# Mutating a minibinder against UPF0235 protein SAMN05660836_00944

The target was UPF0235 protein SAMN05660836_00944 from Thermodesulforhabdus norvegica.

Target sequence: MEMRVEVPSYVTLQNDSIIVDVTVQPKASRDEIAGVHNNRLKVRVTAPPVEGAANRSCIELMASYLGIPKRDVSIVSGASGRNKRIRIRTSNPDALISKLPRK

Starting binder: NKILYLILMILDILFDILSELEYQAEQAGNYEEAERIRRLAERLDAFLLYLYYQFGEEVDAYYAAQDAADDAAEEEEDQ

The two are predicted to dock like this:
């Protein structure tokens, strides 16, 4: 009850982490967190749709956006394809969730 | 053109199914199974890359339409 942060539908809390459902748009004009599309966080990256490049750019952008080390951000499913689940290790999920787009 | 779009649509569905199965396996601690699923998805991704190489403009058009639909839905949700 001490935590009263509304958790977006695309975010799931876990013990020492949050899981963020994302969709990655490669070959975008700029790297950005572009809001929520179809209950997934839209992540635009300039990297081409080669699995390794777009994935690395997604991890880097998420880490930078949330102000956390890259090592705490990983893809736990969907490394292939545009729809991915990202695990973010954190002891302070409320702080990270507060930075993410609503809805 | 029409057949290519159907193939891309099926691939998108397959990627989503495999991603969910991979996630469920990983959450259950079935890491070997999760790895097998990931490798199958990698083979489908190689096929998608082949389609990009052969039909790049059409593949780009397909995903651009998806992205435009996503943007339109976001604006509607924000109202």
């Amino acid at each position: 009850m001490e935590m009263r942060v509304e958790v977006p539908s695309y975010v799931t809390l876990q013990n020492d982490s949050i899981i963020v459902d994302v969709t990655v748009q490669p070959k975008a004009s700029r790297d950005e967190i572009a809001g929520v599309h179809n209950n997934r966080l839209k992540v635009r990256v300039t990297a081409p749709p080669v699995e390794g490049a777009a994935n690395r750019s997604c991890i880097e952008l998420m880490a930078s956006y949330l102000g956390i080390p890259k090592r705490d951000v990983s893809i736990v499913s969907g490394a292939s394809g545009r729809n991915k689940r990202i695990r973010i290790r954190t002891s302070n999920p409320d702080a990270l969730i507060s930075k993410l787009p609503r809805k | 053109n029409k057949i290519l779009y159907l193939i891309l649509m099926i691939l998108d569905i397959l990627f989503d199914i495999l991603s969910e199965l991979e996630y469920q396996a990983e959450q259950a601690g079935n890491y070997e199974e999760a790895e097998r699923i990931r490798r199958l998805a990698e083979r489908l991704d190689a096929f998608l890359l082949y389609l990009y190489y052969q039909f790049g403009e059409e593949v780009d058009a397909y995903y651009a339409a998806q992205d435009a639909a996503d943007d339109a839905a976001e604006e509607e949700e924000d109202q």

All structures and effects here were computed from predictions, not measured.

## 1. D45→E

With D45→E included, the binder was predicted to outbind the starting design. In binder helix 2, D45 had rested against target S80, close to the like charge of target E51. The longer glutamate still touched S80, added a hydrogen bond to it and no longer crowded E51, which probably explained the gain. This design became the template.

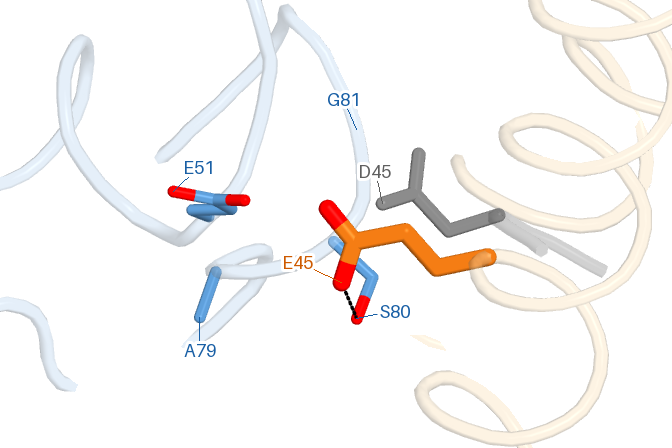
D45→E near target E51 and S80, with the old side chain gray, the new one orange and target residues blue. In every panel, a dashed line is a polar contact in that particular model; the text counts only contacts that most of the models share.

## 2. S19→T/E42→Q/D60→W/D67→A

Relative to the template, S19→T/E42→Q/D60→W/D67→A made a far poorer predicted binder, with no reliable placement on the target. Binder D60 and D67 had formed salt bridges with target K27 and R82, which tryptophan and alanine cannot do. Those losses were plausible causes, though no single mutation could be blamed.

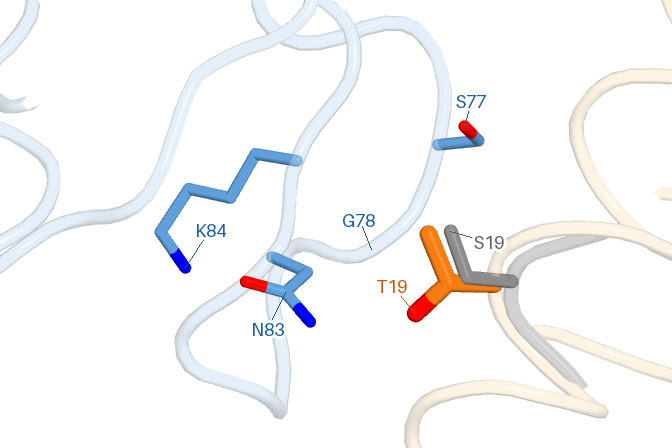
S19→T overlaid on the earlier pose, near target S77, G78 and N83.

## 3. D16→N

After D16→N, the complex was expected to form far less readily. In helix 1, D16 had hydrogen-bonded to target N83. Asparagine can also make such a bond, so that contact did not explain why the model could no longer dock the binder convincingly.

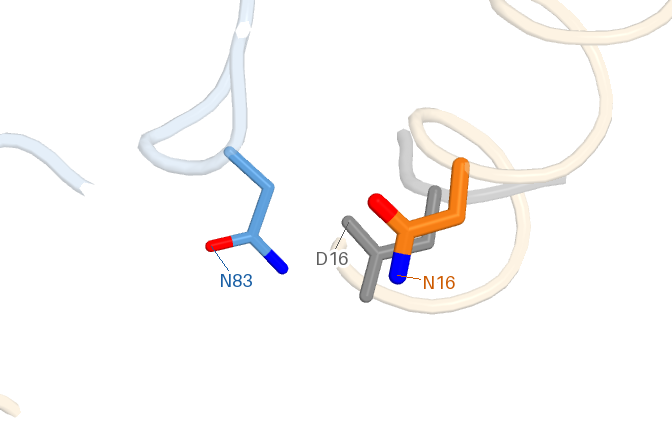
D16→N beside target N83.

## 4. S19→G

The predicted effect of S19→G on binding was favorable. Serine in helix 1 had hydrogen-bonded to target S77 and the G78 backbone, whereas glycine only grazed them. Meanwhile, binder D70 gained a hydrogen bond to target N38, and binder E77 a salt bridge to target K103. Removing the side chain may have let the helices settle better. This became the template.

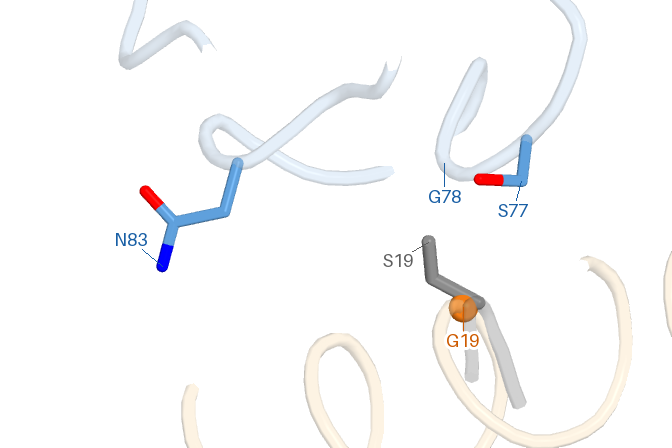
S19→G opposite target S77 and G78.

## 5. F15→Y/Y23→N/D71→L/E74→D

In terms of predicted binding, F15→Y/Y23→N/D71→L/E74→D was a large step backward. Binder Y23 had hydrogen-bonded to target Q14 and lain across I19, V76, S77 and R85, but the small asparagine reached only S77. Leucine at 71 touched target R44 without the former salt bridge. The pose shifted and binder E20 lost its pairing with target R85, damage that a new bridge from D74 to target K42 evidently could not offset.

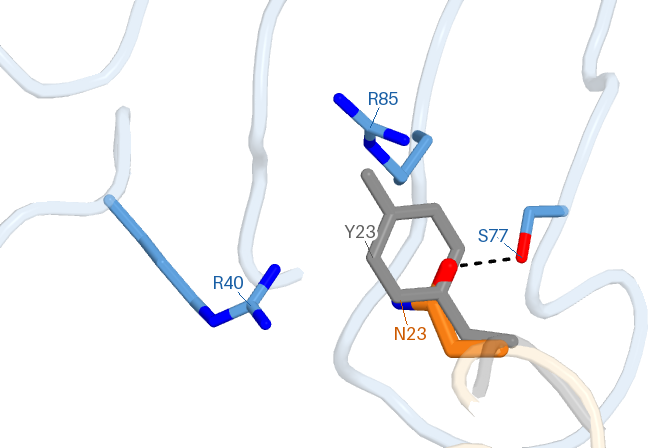
Y23→N near target S77 and R85, with the old binder overlaid on the new pose.

## 6. E20→A/E22→R/E26→L/Q27→N

Carrying E20→A/E22→R/E26→L/Q27→N, the binder was predicted to fall far short of the template, and its pose became uncertain. In helix 1, E20 had paired with target R85, E22 had hydrogen-bonded to the target's G78 backbone, and Q27 to target Q14. Removing three acids and adding an arginine probably suited this basic surface poorly.

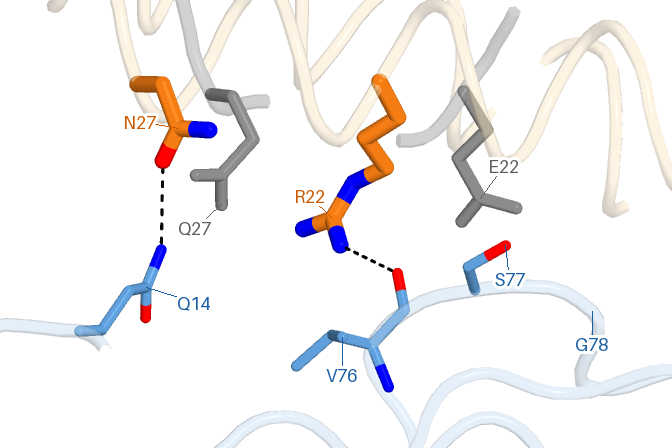
E22→R and Q27→N near target Q14, S77 and G78.

## 7. E74→D

Compared with the template, E74→D gave a poorer predicted binder. In helix 3, the shorter acid kept its contact with target H37, adding a hydrogen bond there and a salt bridge to target R44. However, binder D70 and E77 lost their links to target N38 and K103, so the local gains may have come at their expense.

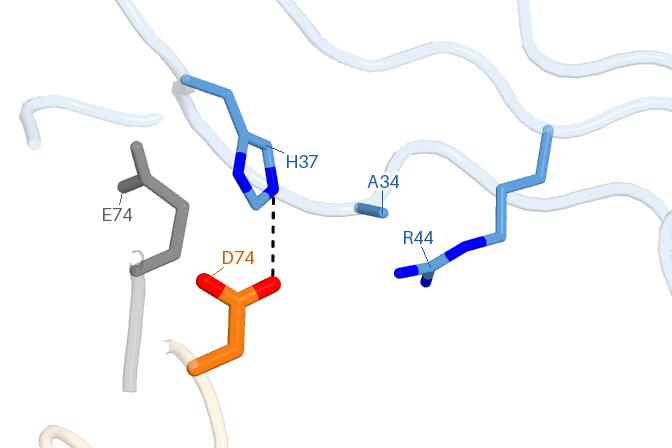
E74→D near target H37 and R44, with the old binder overlaid on the new pose.

## 8. F15→Q

With F15→Q, the complex was expected to form much less readily. Glutamine lay against target S80 and G81 just as phenylalanine had, so the local contacts explained little. Farther off, binder Y23 left target I19, D70 lost target N38, and D67 traded target R82 for R44, suggesting that the binder sat differently.

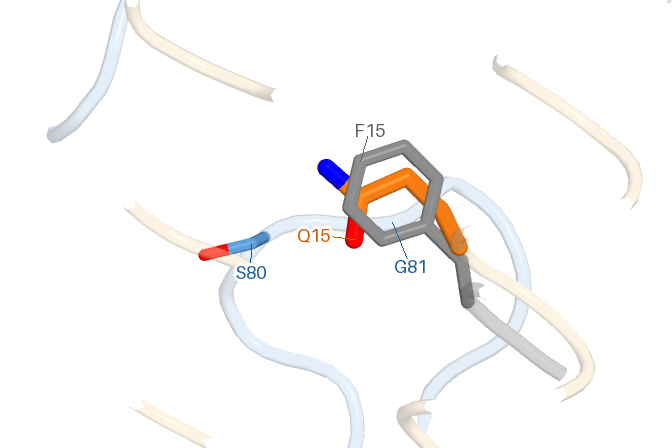
F15→Q against target S80 and G81.

## 9. E45→F

The modelled effect of E45→F on binding was detrimental. The ring still touched target S80 but could not keep glutamate's hydrogen bond, and binder E77 lost its bridge to target K103. In this template, the ring apparently gained nothing to compensate.

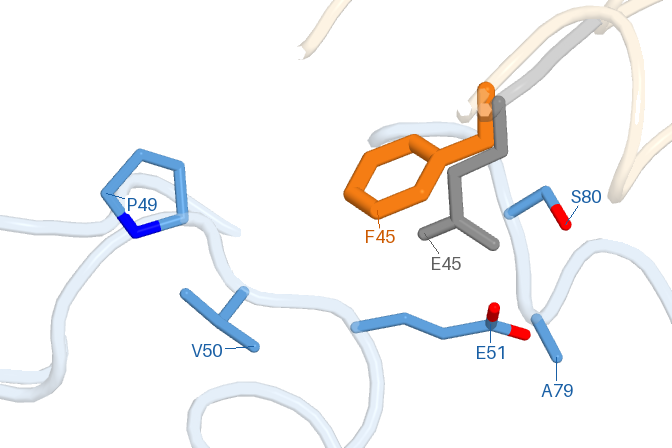
E45→F near target P49, E51 and S80.

## 10. A65→E

For predicted binding, A65→E was neither a gain nor a loss. Neither residue at this helix 3 position made lasting contact with the target, so the added charge presumably had no partner. The template stayed unchanged.

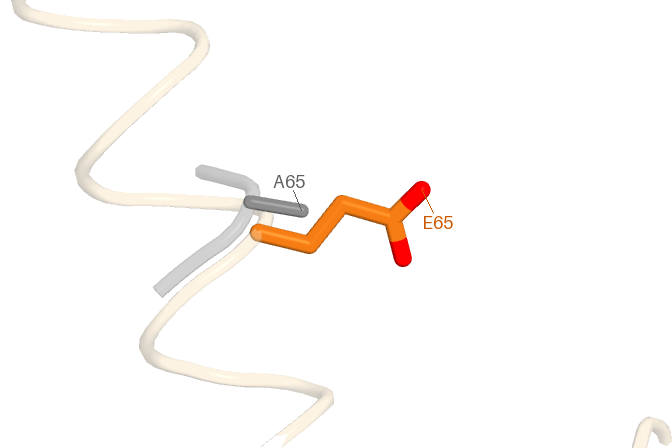
A65→E, with no target residue close enough to show.

## 11. A41→H/E42→A/D60→S/E77→A

With A41→H/E42→A/D60→S/E77→A in place, the binder was predicted to underperform the template badly, and no dependable pose emerged. Binder A41 and E42 had only brushed target S80, while D60 and E77 had bridged to target K27 and K103. Lost charge pairing or crowding by histidine could have contributed.

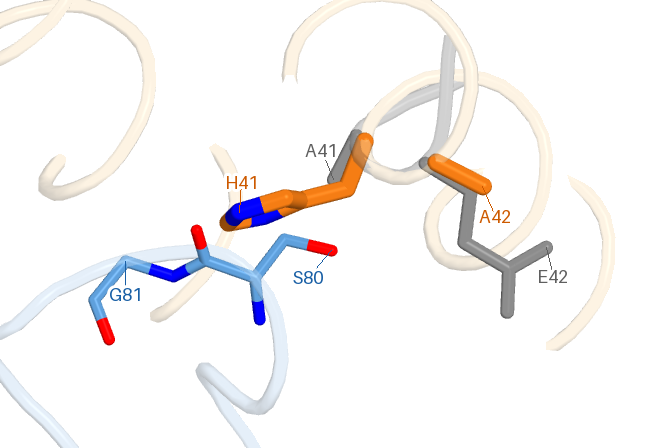
A41→H and E42→A overlaid on the earlier pose, near target S80 and G81.

## 12. E20→K

Relative to the template, E20→K produced a much weaker predicted binder that could not be placed with confidence. It put a positive charge where glutamate had paired with target R85, probably turning attraction into repulsion.

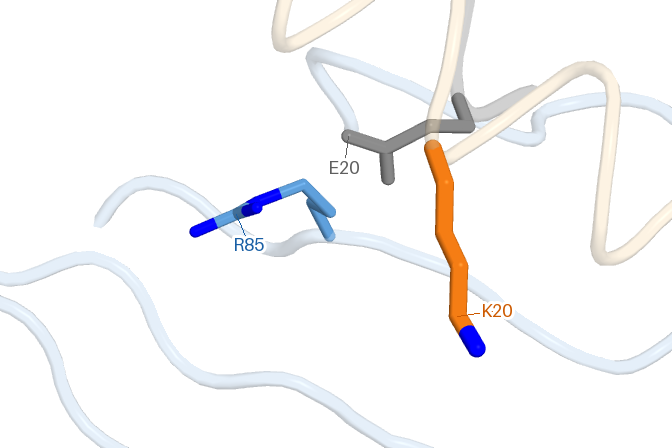
E20→K beside target R85.

## 13. F15→N/L49→Y/Y63→T/D71→Q

After F15→N/L49→Y/Y63→T/D71→Q, the complex was expected to form far less readily, and its arrangement was unresolved. All three helices were affected: binder F15 had touched target S80 and G81, L49 target V50, and Y63 target R82, while D71 had bridged to target R44. Two lost rings and a lost charge may have added up.

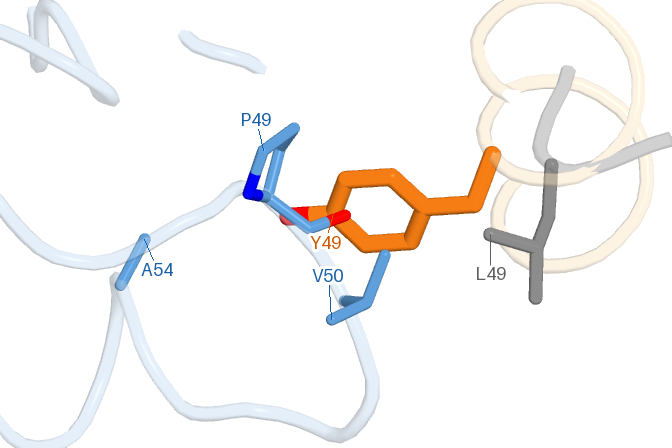
L49→Y overlaid on the earlier pose, near target P49 and V50.

## 14. D60→N

The predicted effect of D60→N on binding was strongly detrimental. Asparagine still touched target K27, but as a neutral amide it could not form the salt bridge. Binder Y23 and Q27 also lost their hydrogen bonds to target Q14. With a similar shape retained, the charge seemed to be what mattered.

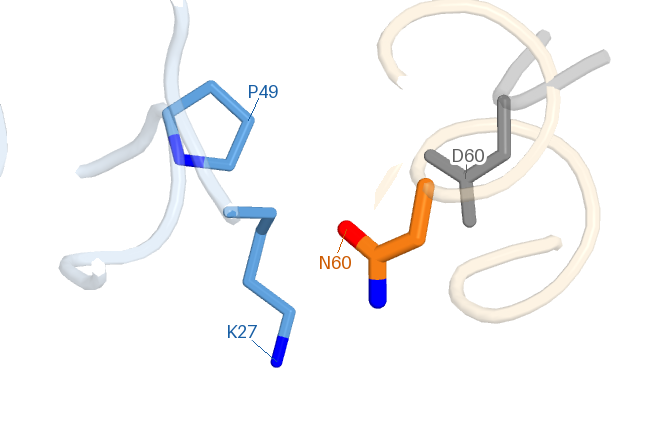
D60→N near target K27 and P49.

## 15. Q27→S/E42→L/E74→L/E77→Q

In terms of predicted binding, Q27→S/E42→L/E74→L/E77→Q came out about level with the template. Binder L74 spread over target A34 through H37 and K42, and Q77 exchanged the bridge to target K103 for a hydrogen bond to the V36 backbone. S27 lost target Q14, and L42 hardly touched anything. Gains and losses may have cancelled, and the template was kept.

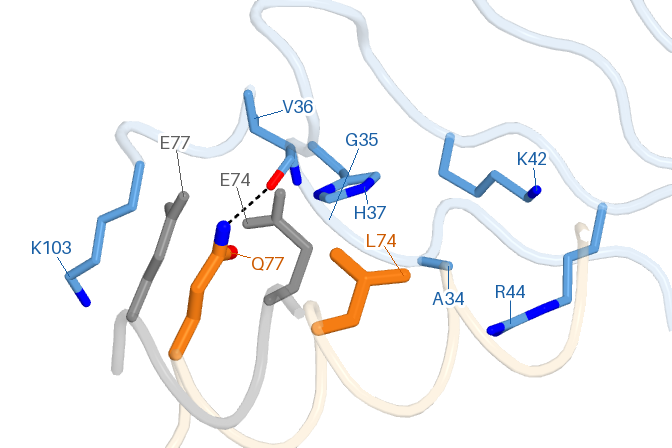
E74→L and E77→Q near target V36, H37, K42 and K103.

## 16. F15→Q/D16→N/E45→F/L48→F

With F15→Q/D16→N/E45→F/L48→F included, the binder was predicted to outbind the template. In helix 2, L48 had made no lasting contact, whereas F48 rested on target P49, and aromatic rings pack well against proline. Binder Y52 also gained target V50. Q15 kept target S80 and G81, N16 hydrogen-bonded to target N83, and F45 touched S80 without a hydrogen bond.

The first three mutations had each fared poorly alone. That made L48→F a tempting explanation, but it was never tested separately, so the credit belonged to the combination. This became the template.

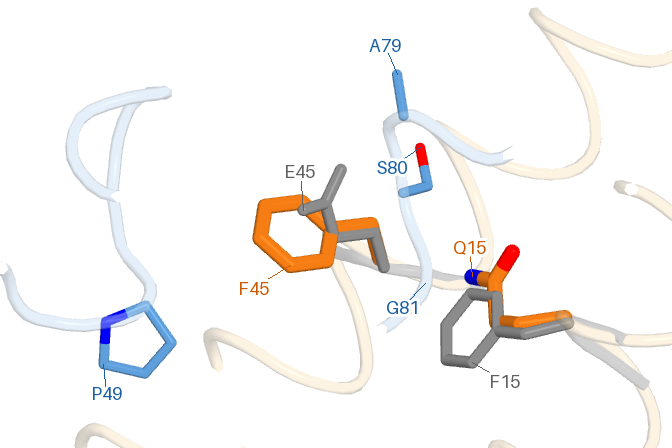
F15→Q and E45→F near target P49, S80 and G81.

## 17. E77→A

Relative to the template, E77→A gave an equivalent predicted binder. By now, this helix 3 glutamate only grazed target K103, so there was probably little to lose. Alanine made no lasting contact, while binder F45 picked up target V50 and E51. The mutation was not carried forward.

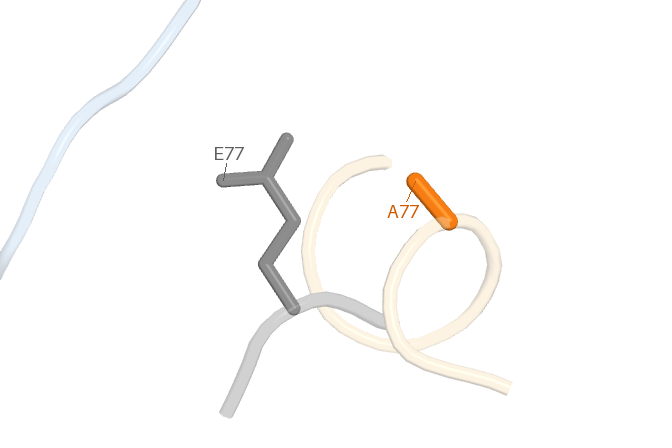
E77→A, with the old binder overlaid on the new pose and no target residue within range.

## What the predictions favored

Design 16 was the best overall, with a confidently modelled interface and far better predicted binding than the start. Its net changes were F15→Q/D16→N/S19→G/D45→F/L48→F.

Final binder: NKILYLILMILDILQNILGELEYQAEQAGNYEEAERIRRLAERLFAFFLYLYYQFGEEVDAYYAAQDAADDAAEEEEDQ

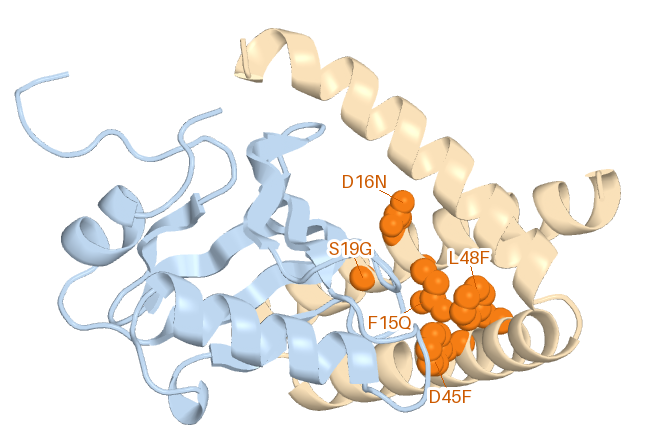
The final complex, with the target pale blue, the binder pale orange and side chains that differ from the start as orange spheres.

Above all, the predictions favored acids facing the target's basic residues. Binder E20 with target R85 and D60 with target K27 had the clearest support from single mutations. The final model also paired binder E26 with target R87, D67 with K42 and R82, D70 with K42, and D71 with R44. The charges at binder positions 65 and 77 mattered little.

Large, mostly aromatic side chains supplied the packing: binder Y23 over target I19, V76, S77 and R85, Y63 against target R82, and F48, L49 and Y52 around target P49 and V50. Their individual contributions were not isolated. Opposite target S77 and G78, glycine at 19 was preferred to serine, and N16 supplied a hydrogen bond to target N83.

The predictions argued against reversing the charge at binder position 20, neutralizing 60, or using aspartate at 45 or 74. They also disfavored introducing Q15, N16 or F45 singly, since these were favored only together and alongside F48.